# Substitutions in an antibody Fv modelled against an ArsR family regulator

The target was an ArsR family transcriptional regulator from Halobacteria.

Target sequence: MSDAGRFDQVLEGLADPYRRQLLLALIEHNPQDDDDPDPLNIHPEGDDAHSKLNIYMGHLPKLDKMGIIEWDEDEDEIIKGPDWEEFEPLLRLIAEHKDELPKEWFEETDTD

Starting heavy and light chains, each numbered sequentially: VH: DVQLQESGPSLVKPSQTLSLTCSVTGDSIRSNDWSWIRKFPGNRLEYMGYVDIDGNTIYNPSLKSRISITRDTSKNQYYLDLNSVTTEDTATYYCANRRGRYWGQGTLVTVSA VL: DIVLTQSPATLSVTPGNSVSLSCRASQSVYFLLHWYQQKSHESPRLLIKFATRSVSGIPSRFSGSGSGTDFTLSINSVETEDFGMYFCQQDLQFPLTFGGGTKLEIK

This is the structural model for those sequences.
Amino acid sequence: MSDAGRFDQVLEGLADPYRRQLLLALIEHNPQDDDDPDPLNIHPEGDDAHSKLNIYMGHLPKLDKMGIIEWDEDEDEIIKGPDWEEFEPLLRLIAEHKDELPKEWFEETDTD
Amino acid sequence: DVQLQESGPSLVKPSQTLSLTCSVTGDSIRSNDWSWIRKFPGNRLEYMGYVDIDGNTIYNPSLKSRISITRDTSKNQYYLDLNSVTTEDTATYYCANRRGRYWGQGTLVTVSA
Amino acid sequence: DIVLTQSPATLSVTPGNSVSLSCRASQSVYFLLHWYQQKSHESPRLLIKFATRSVSGIPSRFSGSGSGTDFTLSINSVETEDFGMYFCQQDLQFPLTFGGGTKLEIK
Repeated sequence: MSDAGRFDQVLEGLADPYRRQLLLALIEHNPQDDDDPDPLNIHPEGDDAHSKLNIYMGHLPKLDKMGIIEWDEDEDEIIKGPDWEEFEPLLRLIAEHKDELPKEWFEETDTD
Repeated sequence: DVQLQESGPSLVKPSQTLSLTCSVTGDSIRSNDWSWIRKFPGNRLEYMGYVDIDGNTIYNPSLKSRISITRDTSKNQYYLDLNSVTTEDTATYYCANRRGRYWGQGTLVTVSA
Repeated sequence: DIVLTQSPATLSVTPGNSVSLSCRASQSVYFLLHWYQQKSHESPRLLIKFATRSVSGIPSRFSGSGSGTDFTLSINSVETEDFGMYFCQQDLQFPLTFGGGTKLEIK
């Protein structure tokens, strides 16, 4: 795949607020750090069927097919996929400047 | 290795509030979603609700307005308060993470006069 | 609420034989169905997640199948330690619900 086509795939992976939240959390995810939430616990506010189906039938399979994540179902966790390095540069750039970006781009559900 | 342990009274009088504590070790309370589940006599399980990593709560509508799930991140604990109990609230109460991998041992709470 | 109907209510089996336990949902839950075991005086233990997926530390004799509304837990060559209650649980929408359980007992 050409470099231009790969960048379009990176942008496609990021073209959703949930996927942005998940991938940004995965950058610095350290399962040895007790305060670091498991990325699988990132979900829209509420526990409704529509949102849950979008995550399990849409978002996670899409990111897994793209190679950006691997969903380790036996250990109930998400890890960086075989092609993570193709996505990482843009993700880190976004993460370094997240506080400068519109909050609604991530539709964060953080409690205050 | 994550461990959960319920604590609280084993006997509560009708109309009082049932209050239970779940102590979590091996993981931070901030890193998971935490649930309360109860088992009635006769082996019927009921999912009561949970508190998520953002501190938001979701409750079973059957318990609406009677249930409160809270957490204290400094103590690494989360709590169940169930108001206005009746004998029908007699059950074994379990704490668990939302995805069901980790469970406490369960604590039997009897509601009687 | 999504109702999960488990059958049979009680299943008697001689150790070494294989069994299948049924869970039927009142509406499609896709693959968002989990199986738990609960032995007497113990906490529930997750056996199978997402209808068919293995759980670390669970013996390979346990397997799950099905999707949508019809689900099956299979136990190949039942061992004496397997006797107890089995529950299915749907994880599609709140309130999350459990089936009524199947009691697996020695024949």

All structures were predicted, and each verdict on binding was computed from the modelled interface rather than measured.

Design 1. The starting Fv, the initial reference, received heavy D27Y, S31V and R99K. Asp27 had sat near the target's like-charged Asp34, and the Ser31 backbone had hydrogen-bonded to target Asn41. Arg99, in CDR-H3, had formed salt bridges with target Asp38 and Asp76, packed against Leu40 and bonded to Asn41. Following these substitutions, the binder was predicted to bind far less tightly. No reliable pose emerged, so the loss could not be traced to any one change.

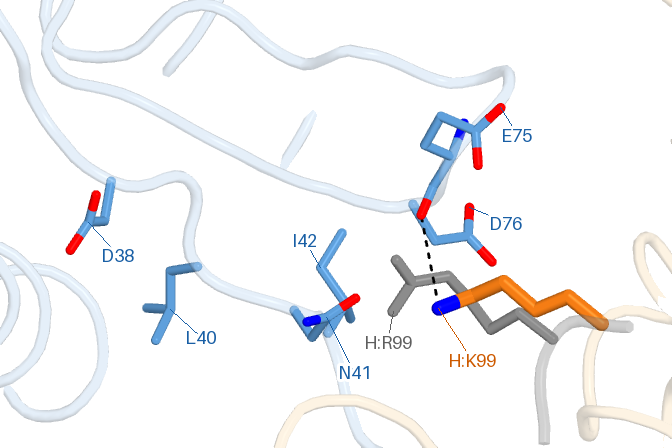
Heavy R99K near target Asp38, Leu40, Asn41 and Asp76, with the old side chain gray, the new one orange and target residues blue. Each close-up shows one of several predicted models, with close polar atoms joined by dashes; the text follows the consensus of the predictions, so the two can differ.

Design 2. Light S56Y replaced a CDR-L2 serine that had hydrogen-bonded to target Glu75. Relative to the reference, it probably bound about the same, by prediction. The tyrosine only grazed target Asp74 and Glu75, suggesting that the serine's bond contributed little.

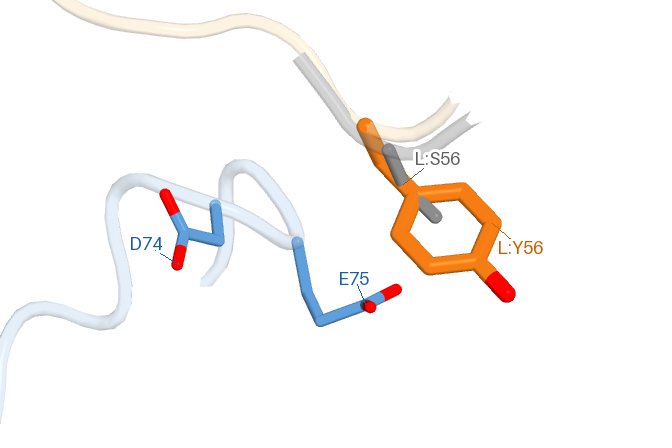
Light S56Y beside target Asp74 and Glu75.

Design 3. Heavy S31Q and N56L came with light L96I. Ser31 had bonded to target Asn41 through its backbone, Asn56 had no lasting contact, and Leu96 had brushed target Asp47 and Lys52. After these substitutions, the modelled binder likely bound more loosely. Gln31 kept the Asn41 bond and added others to the backbone of target Asp33, Asp34 and Asp36. However, heavy Ser28 lost its bond to target Asp35, and heavy Tyr50 and light Phe94 stopped packing against target Asp47. The new bonds may have cost more valuable contacts.

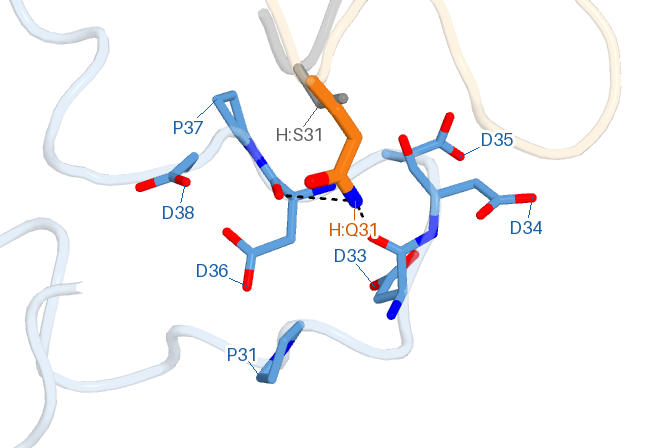
Heavy S31Q beside target Asp33, Asp34 and Asp36.

Design 4. Heavy S31R alone changed the CDR-H1 serine whose backbone bonded to target Asn41. Given this substitution, the binder was expected to bind the target worse. Arginine kept that bond and reached the backbone of target Pro31, but formed no salt bridge with the nearby aspartates. Bonds from heavy Ser28 to target Asp35 and from light Ser54 to target Asp74 disappeared. As in design 3, a long side chain here may have unsettled its neighbors.

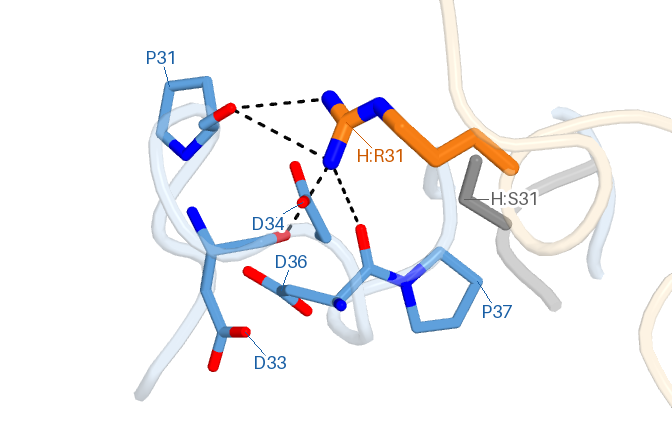
Heavy S31R near target Pro31, Asp34 and Asp36.

Design 5. Heavy D27P and G55L accompanied light K49R. Asp27 had lain near target Asp34, Gly55 had no stable contact, and the framework residue Lys49 had packed against target Glu73 and Asp74, bonding to the Glu73 backbone. With these installed, the model indicated a roughly equivalent binder. Pro27 removed the like-charge pairing, Leu55 found no partner, and Arg49 switched to a salt bridge with target Asp76, while heavy Ile58 lost contact with target Asp47. Gains and losses may have cancelled.

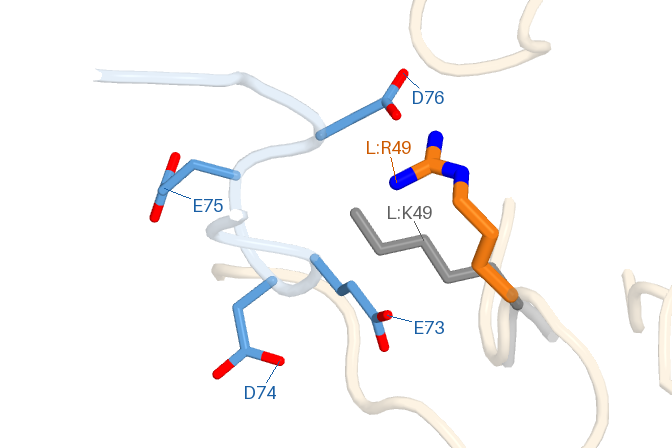
Light K49R beside target Glu73, Asp74 and Asp76.

Design 6. Light F50D replaced a CDR-L2 ring that had packed against target Tyr56 and Trp71. Relative to the reference, this made the Fv a far poorer predicted binder. The complex could not be modelled with confidence. Aspartate probably failed because it removed aromatic packing and put a charge against a hydrophobic patch on an already acidic target.

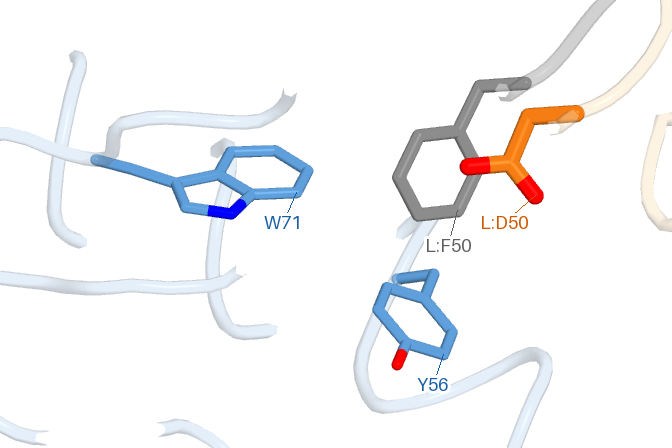
Light F50D beside target Tyr56 and Trp71.

Design 7. Heavy G55I enlarged a CDR-H2 glycine that had no stable target contact. Following this substitution, the binder was predicted to bind about as tightly as the reference. Isoleucine made no lasting contact either, like the leucine of design 5, so this position apparently lay outside the working interface.

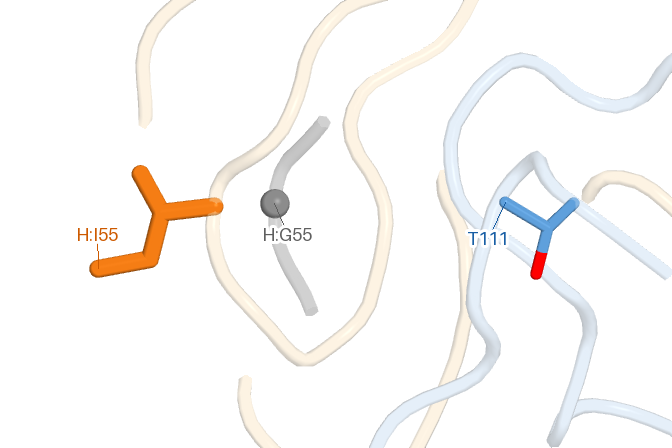
Heavy G55I, shown with target Thr111.

Design 8. The light chain received K49R, R53K and F94W. Lys49 had contacted target Glu73 and Asp74, Arg53 had formed a salt bridge with Glu73, and Phe94 in CDR-L3 had packed against target Asp47. Relative to the reference, this design probably bound better, according to the model, and it became the new reference. Arg49 paired with target Asp76, Lys53 kept the Glu73 bridge, and Trp94 still lay against Asp47. Light Ser54 lost its bond to target Asp74, but heavy Arg98 no longer crowded the target's positive Lys52. Better charge pairing was a plausible cause, although no substitution was isolated and K49R had brought no net gain in design 5.

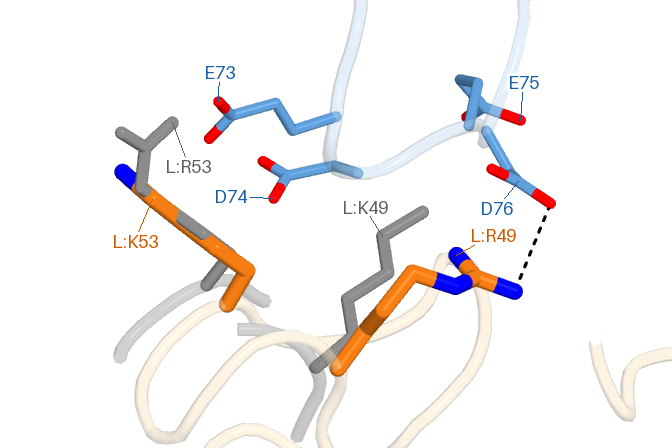
Light K49R and R53K beside target Glu73, Asp74, Glu75 and Asp76.

Design 9. Heavy D33K and R98G came with light F31W. Asp33 had hydrogen-bonded to target His43, Arg98 had brushed target Leu40, Asn41 and His43, and Phe31 had packed against target Tyr56 and Met57. After these substitutions, the binder likely bound more loosely in the prediction. Trp31 kept the packing, but Lys33 lost the His43 bond and Gly98 had no lasting contact. Heavy Arg99 also lost a bond to target Tyr56. The heavy-chain changes seemed the likelier cause, though neither was tested alone.

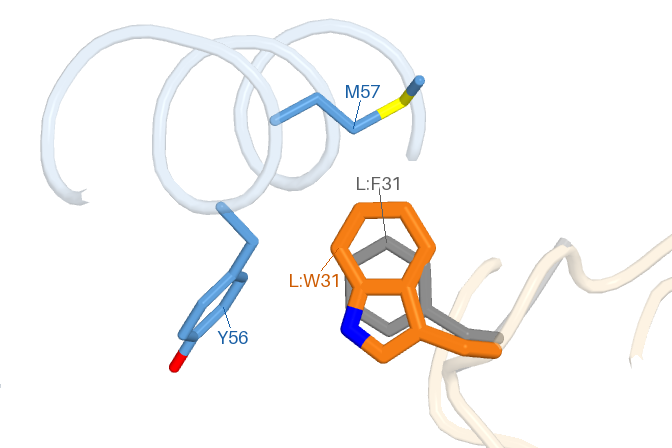
Light F31W beside target Tyr56 and Met57.

Design 10. Heavy Y50G joined light Y30D and S56D. Tyr50 had packed against target His43 and Asp47 and bonded to the latter, Tyr30 had covered target Leu53 and Met57, and Ser56 had bonded to target Asp74 and Glu75. Given these substitutions, the binder was expected to bind far worse. No dependable pose was found. Removing two rings and placing a negative charge beside an acidic loop could each have contributed.

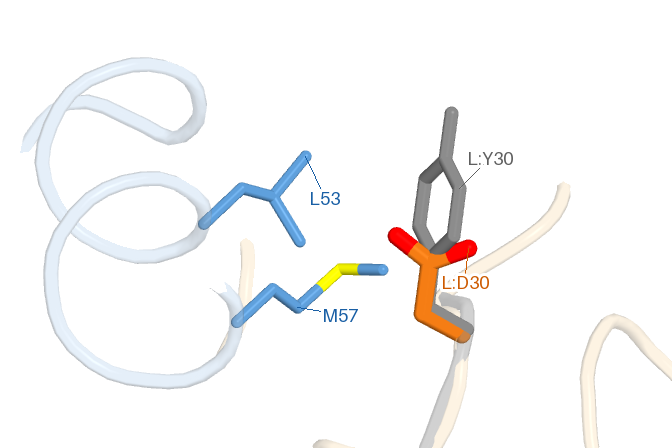
Light Y30D overlaid on the reference's pose, beside target Leu53 and Met57.

Design 11. Heavy S31R and I58S were combined with light Y30G. The Ser31 backbone had bonded to target Asp38 and Asn41, Ile58 had packed against target Gly46 and Asp47, and Tyr30 against target Leu53 and Met57. With these installed, the model indicated a greatly inferior binder. It gave no trustworthy pose. S31R had already been unfavorable alone, and trimming two packing side chains probably added to the damage.

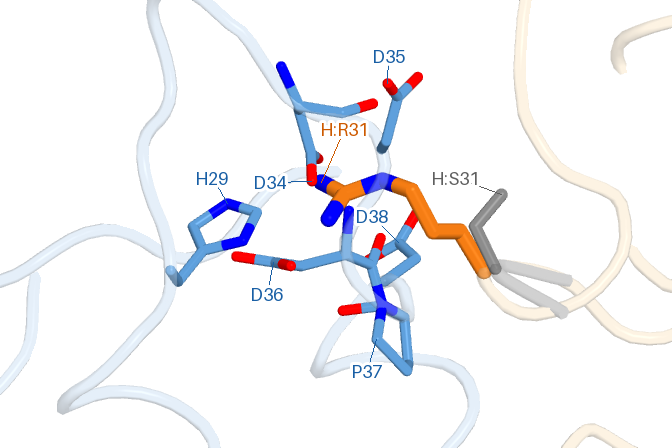
Heavy S31R overlaid on the reference's pose, near target Asp34, Asp36, Pro37 and Asp38.

Design 12. Light L32H changed a CDR-L1 leucine that had packed against target Tyr56. Relative to the reference, this single substitution made the Fv a much poorer predicted binder. No convincing complex formed in the model. The site probably needed a nonpolar side chain, since burying histidine's polar nitrogens without partners is costly.

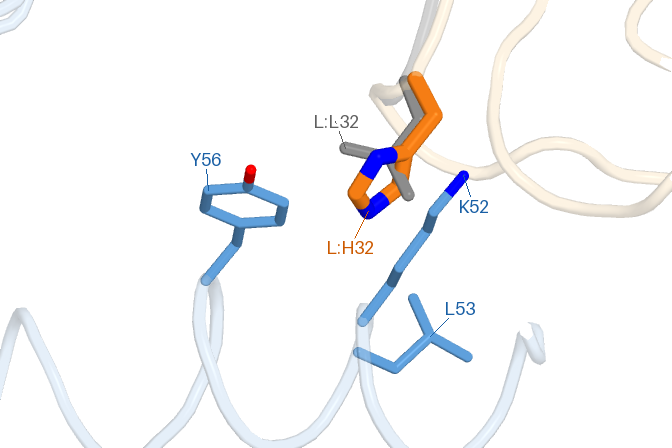
Light L32H overlaid on the reference's pose, near target Lys52, Leu53 and Tyr56.

Design 13. Heavy R99K came with light L32F and W94F. Arg99 had packed against target Leu40, bonded to Tyr56 and paired with Asp76. Leu32 had touched target Tyr56, and Trp94 target Asp47. Following these substitutions, the binder was predicted to bind about as tightly as the reference. Lys99 kept the Asp76 bridge and bonded to target Asn41, Phe32 packed against target Lys52 and Tyr56, and Phe94 stayed on Asp47. Light Arg49 lost its Asp76 bridge, while heavy Arg101 gained one with target Glu75. Phenylalanine's fit suggested that polarity, more than size, had been the trouble in design 12. Lysine's fit suggested that R99K alone might not explain design 1.

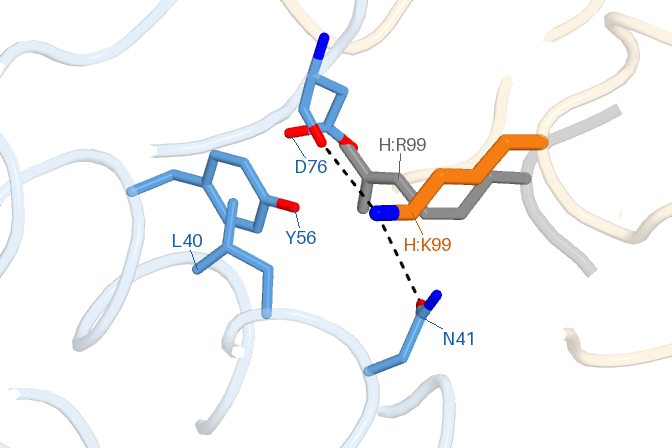
Heavy R99K near target Leu40, Asn41, Tyr56 and Asp76.

Design 14. Heavy I58L altered a CDR-H2 residue that had packed against target Gly46 and Asp47. Relative to the reference, it probably bound better, by prediction, and became the new reference. Leucine touched the same residues, so its own contacts did not explain the gain. Elsewhere, light Phe50 gained packing against target Trp71, light Arg49 bonded to target Glu73 and light Leu92 to target Lys52, while heavy Asp33 lost its bond to target His43. Moving the side chain's branch point may have let the whole Fv seat better.

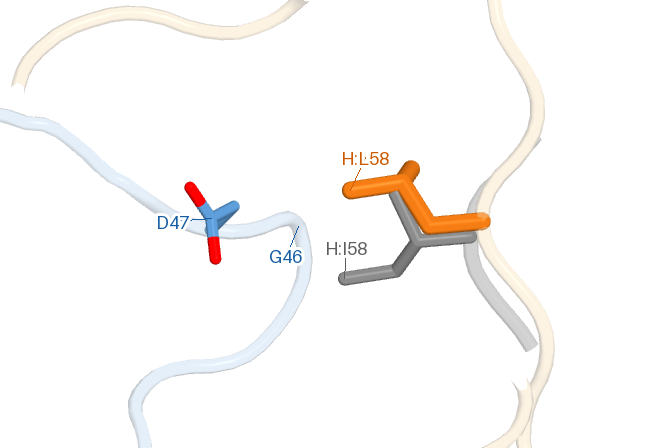
Heavy I58L beside target Gly46 and Asp47.

Design 15. Heavy I53V shortened a CDR-H2 side chain that had packed against target Pro37 and Asn41. After this substitution, the modelled binder likely bound much as before. Valine kept only the Asn41 contact, suggesting that reaching Pro37 mattered little.

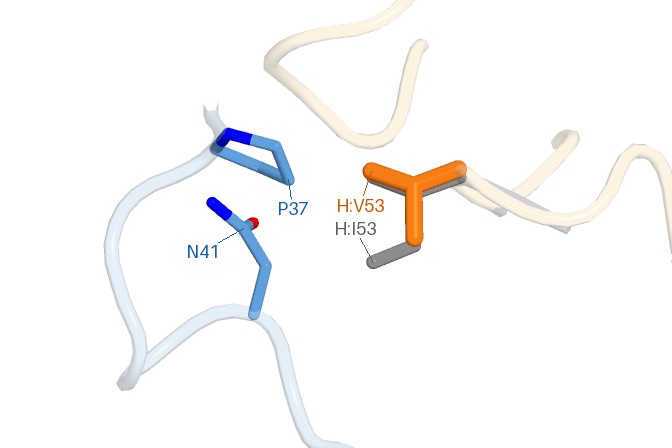
Heavy I53V beside target Pro37 and Asn41.

Design 16. Heavy R99N accompanied light L32D and L92S. Arg99 had engaged target Leu40, Tyr56 and Asp76, Leu32 had packed against Tyr56, and Leu92 against target Ala49 and Leu53. Given these substitutions, the binder was expected to bind far worse. No pose could be assigned with confidence. Losing a positive charge and two nonpolar contacts was a likely reason, but their shares could not be separated.

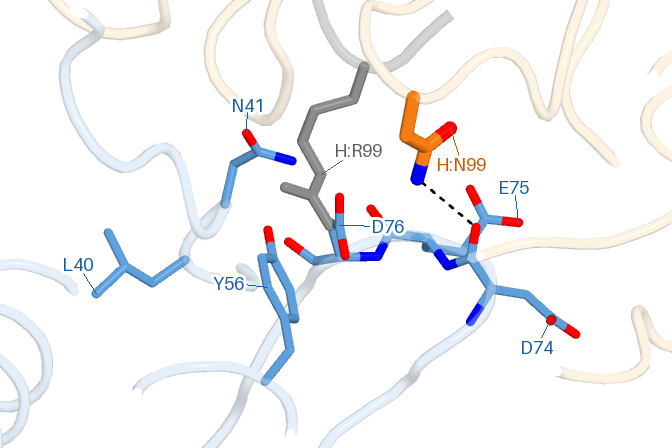
Heavy R99N near target Leu40, Tyr56 and Asp76.

The best overall was design 14, carrying heavy I58L and light K49R, R53K and F94W. It was predicted to bind far better than the starting Fv, with moderate confidence in the modelled interface.

Final sequences: VH: DVQLQESGPSLVKPSQTLSLTCSVTGDSIRSNDWSWIRKFPGNRLEYMGYVDIDGNTLYNPSLKSRISITRDTSKNQYYLDLNSVTTEDTATYYCANRRGRYWGQGTLVTVSA VL: DIVLTQSPATLSVTPGNSVSLSCRASQSVYFLLHWYQQKSHESPRLLIRFATKSVSGIPSRFSGSGSGTDFTLSINSVETEDFGMYFCQQDLQWPLTFGGGTKLEIK

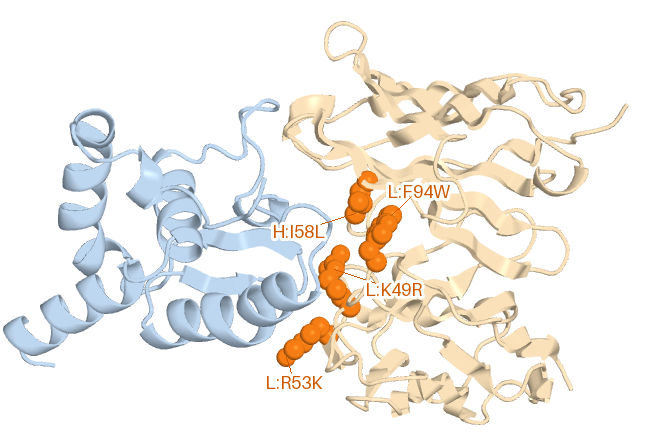
The final complex, with the target pale blue, the binder pale orange and side chains that differ from the start as orange spheres.

The predictions favored nonpolar cover for the target's helical face and nearby Trp71. The clearest evidence was for an aromatic ring at light 50 and leucine or phenylalanine at light 32, both against target Tyr56. Light Tyr30, Phe31 and Leu92 extended that cover to target Ala49, Leu53 and Met57, although they were only changed in combinations.

Around this patch, the favored designs set positive side chains at heavy 99 and light 49 and 53 against target Asp76 and Glu73, and kept light Asp91 paired with target Lys52. The target's Gly46 and Asp47 loop suited leucine at heavy 58, with rings at heavy 50 and light 94. Heavy 55 and light 56 tolerated bulk without benefit. The predictions argued against long side chains at heavy 31, against stripping away packing residues, and above all against polar or acidic replacements facing target Tyr56.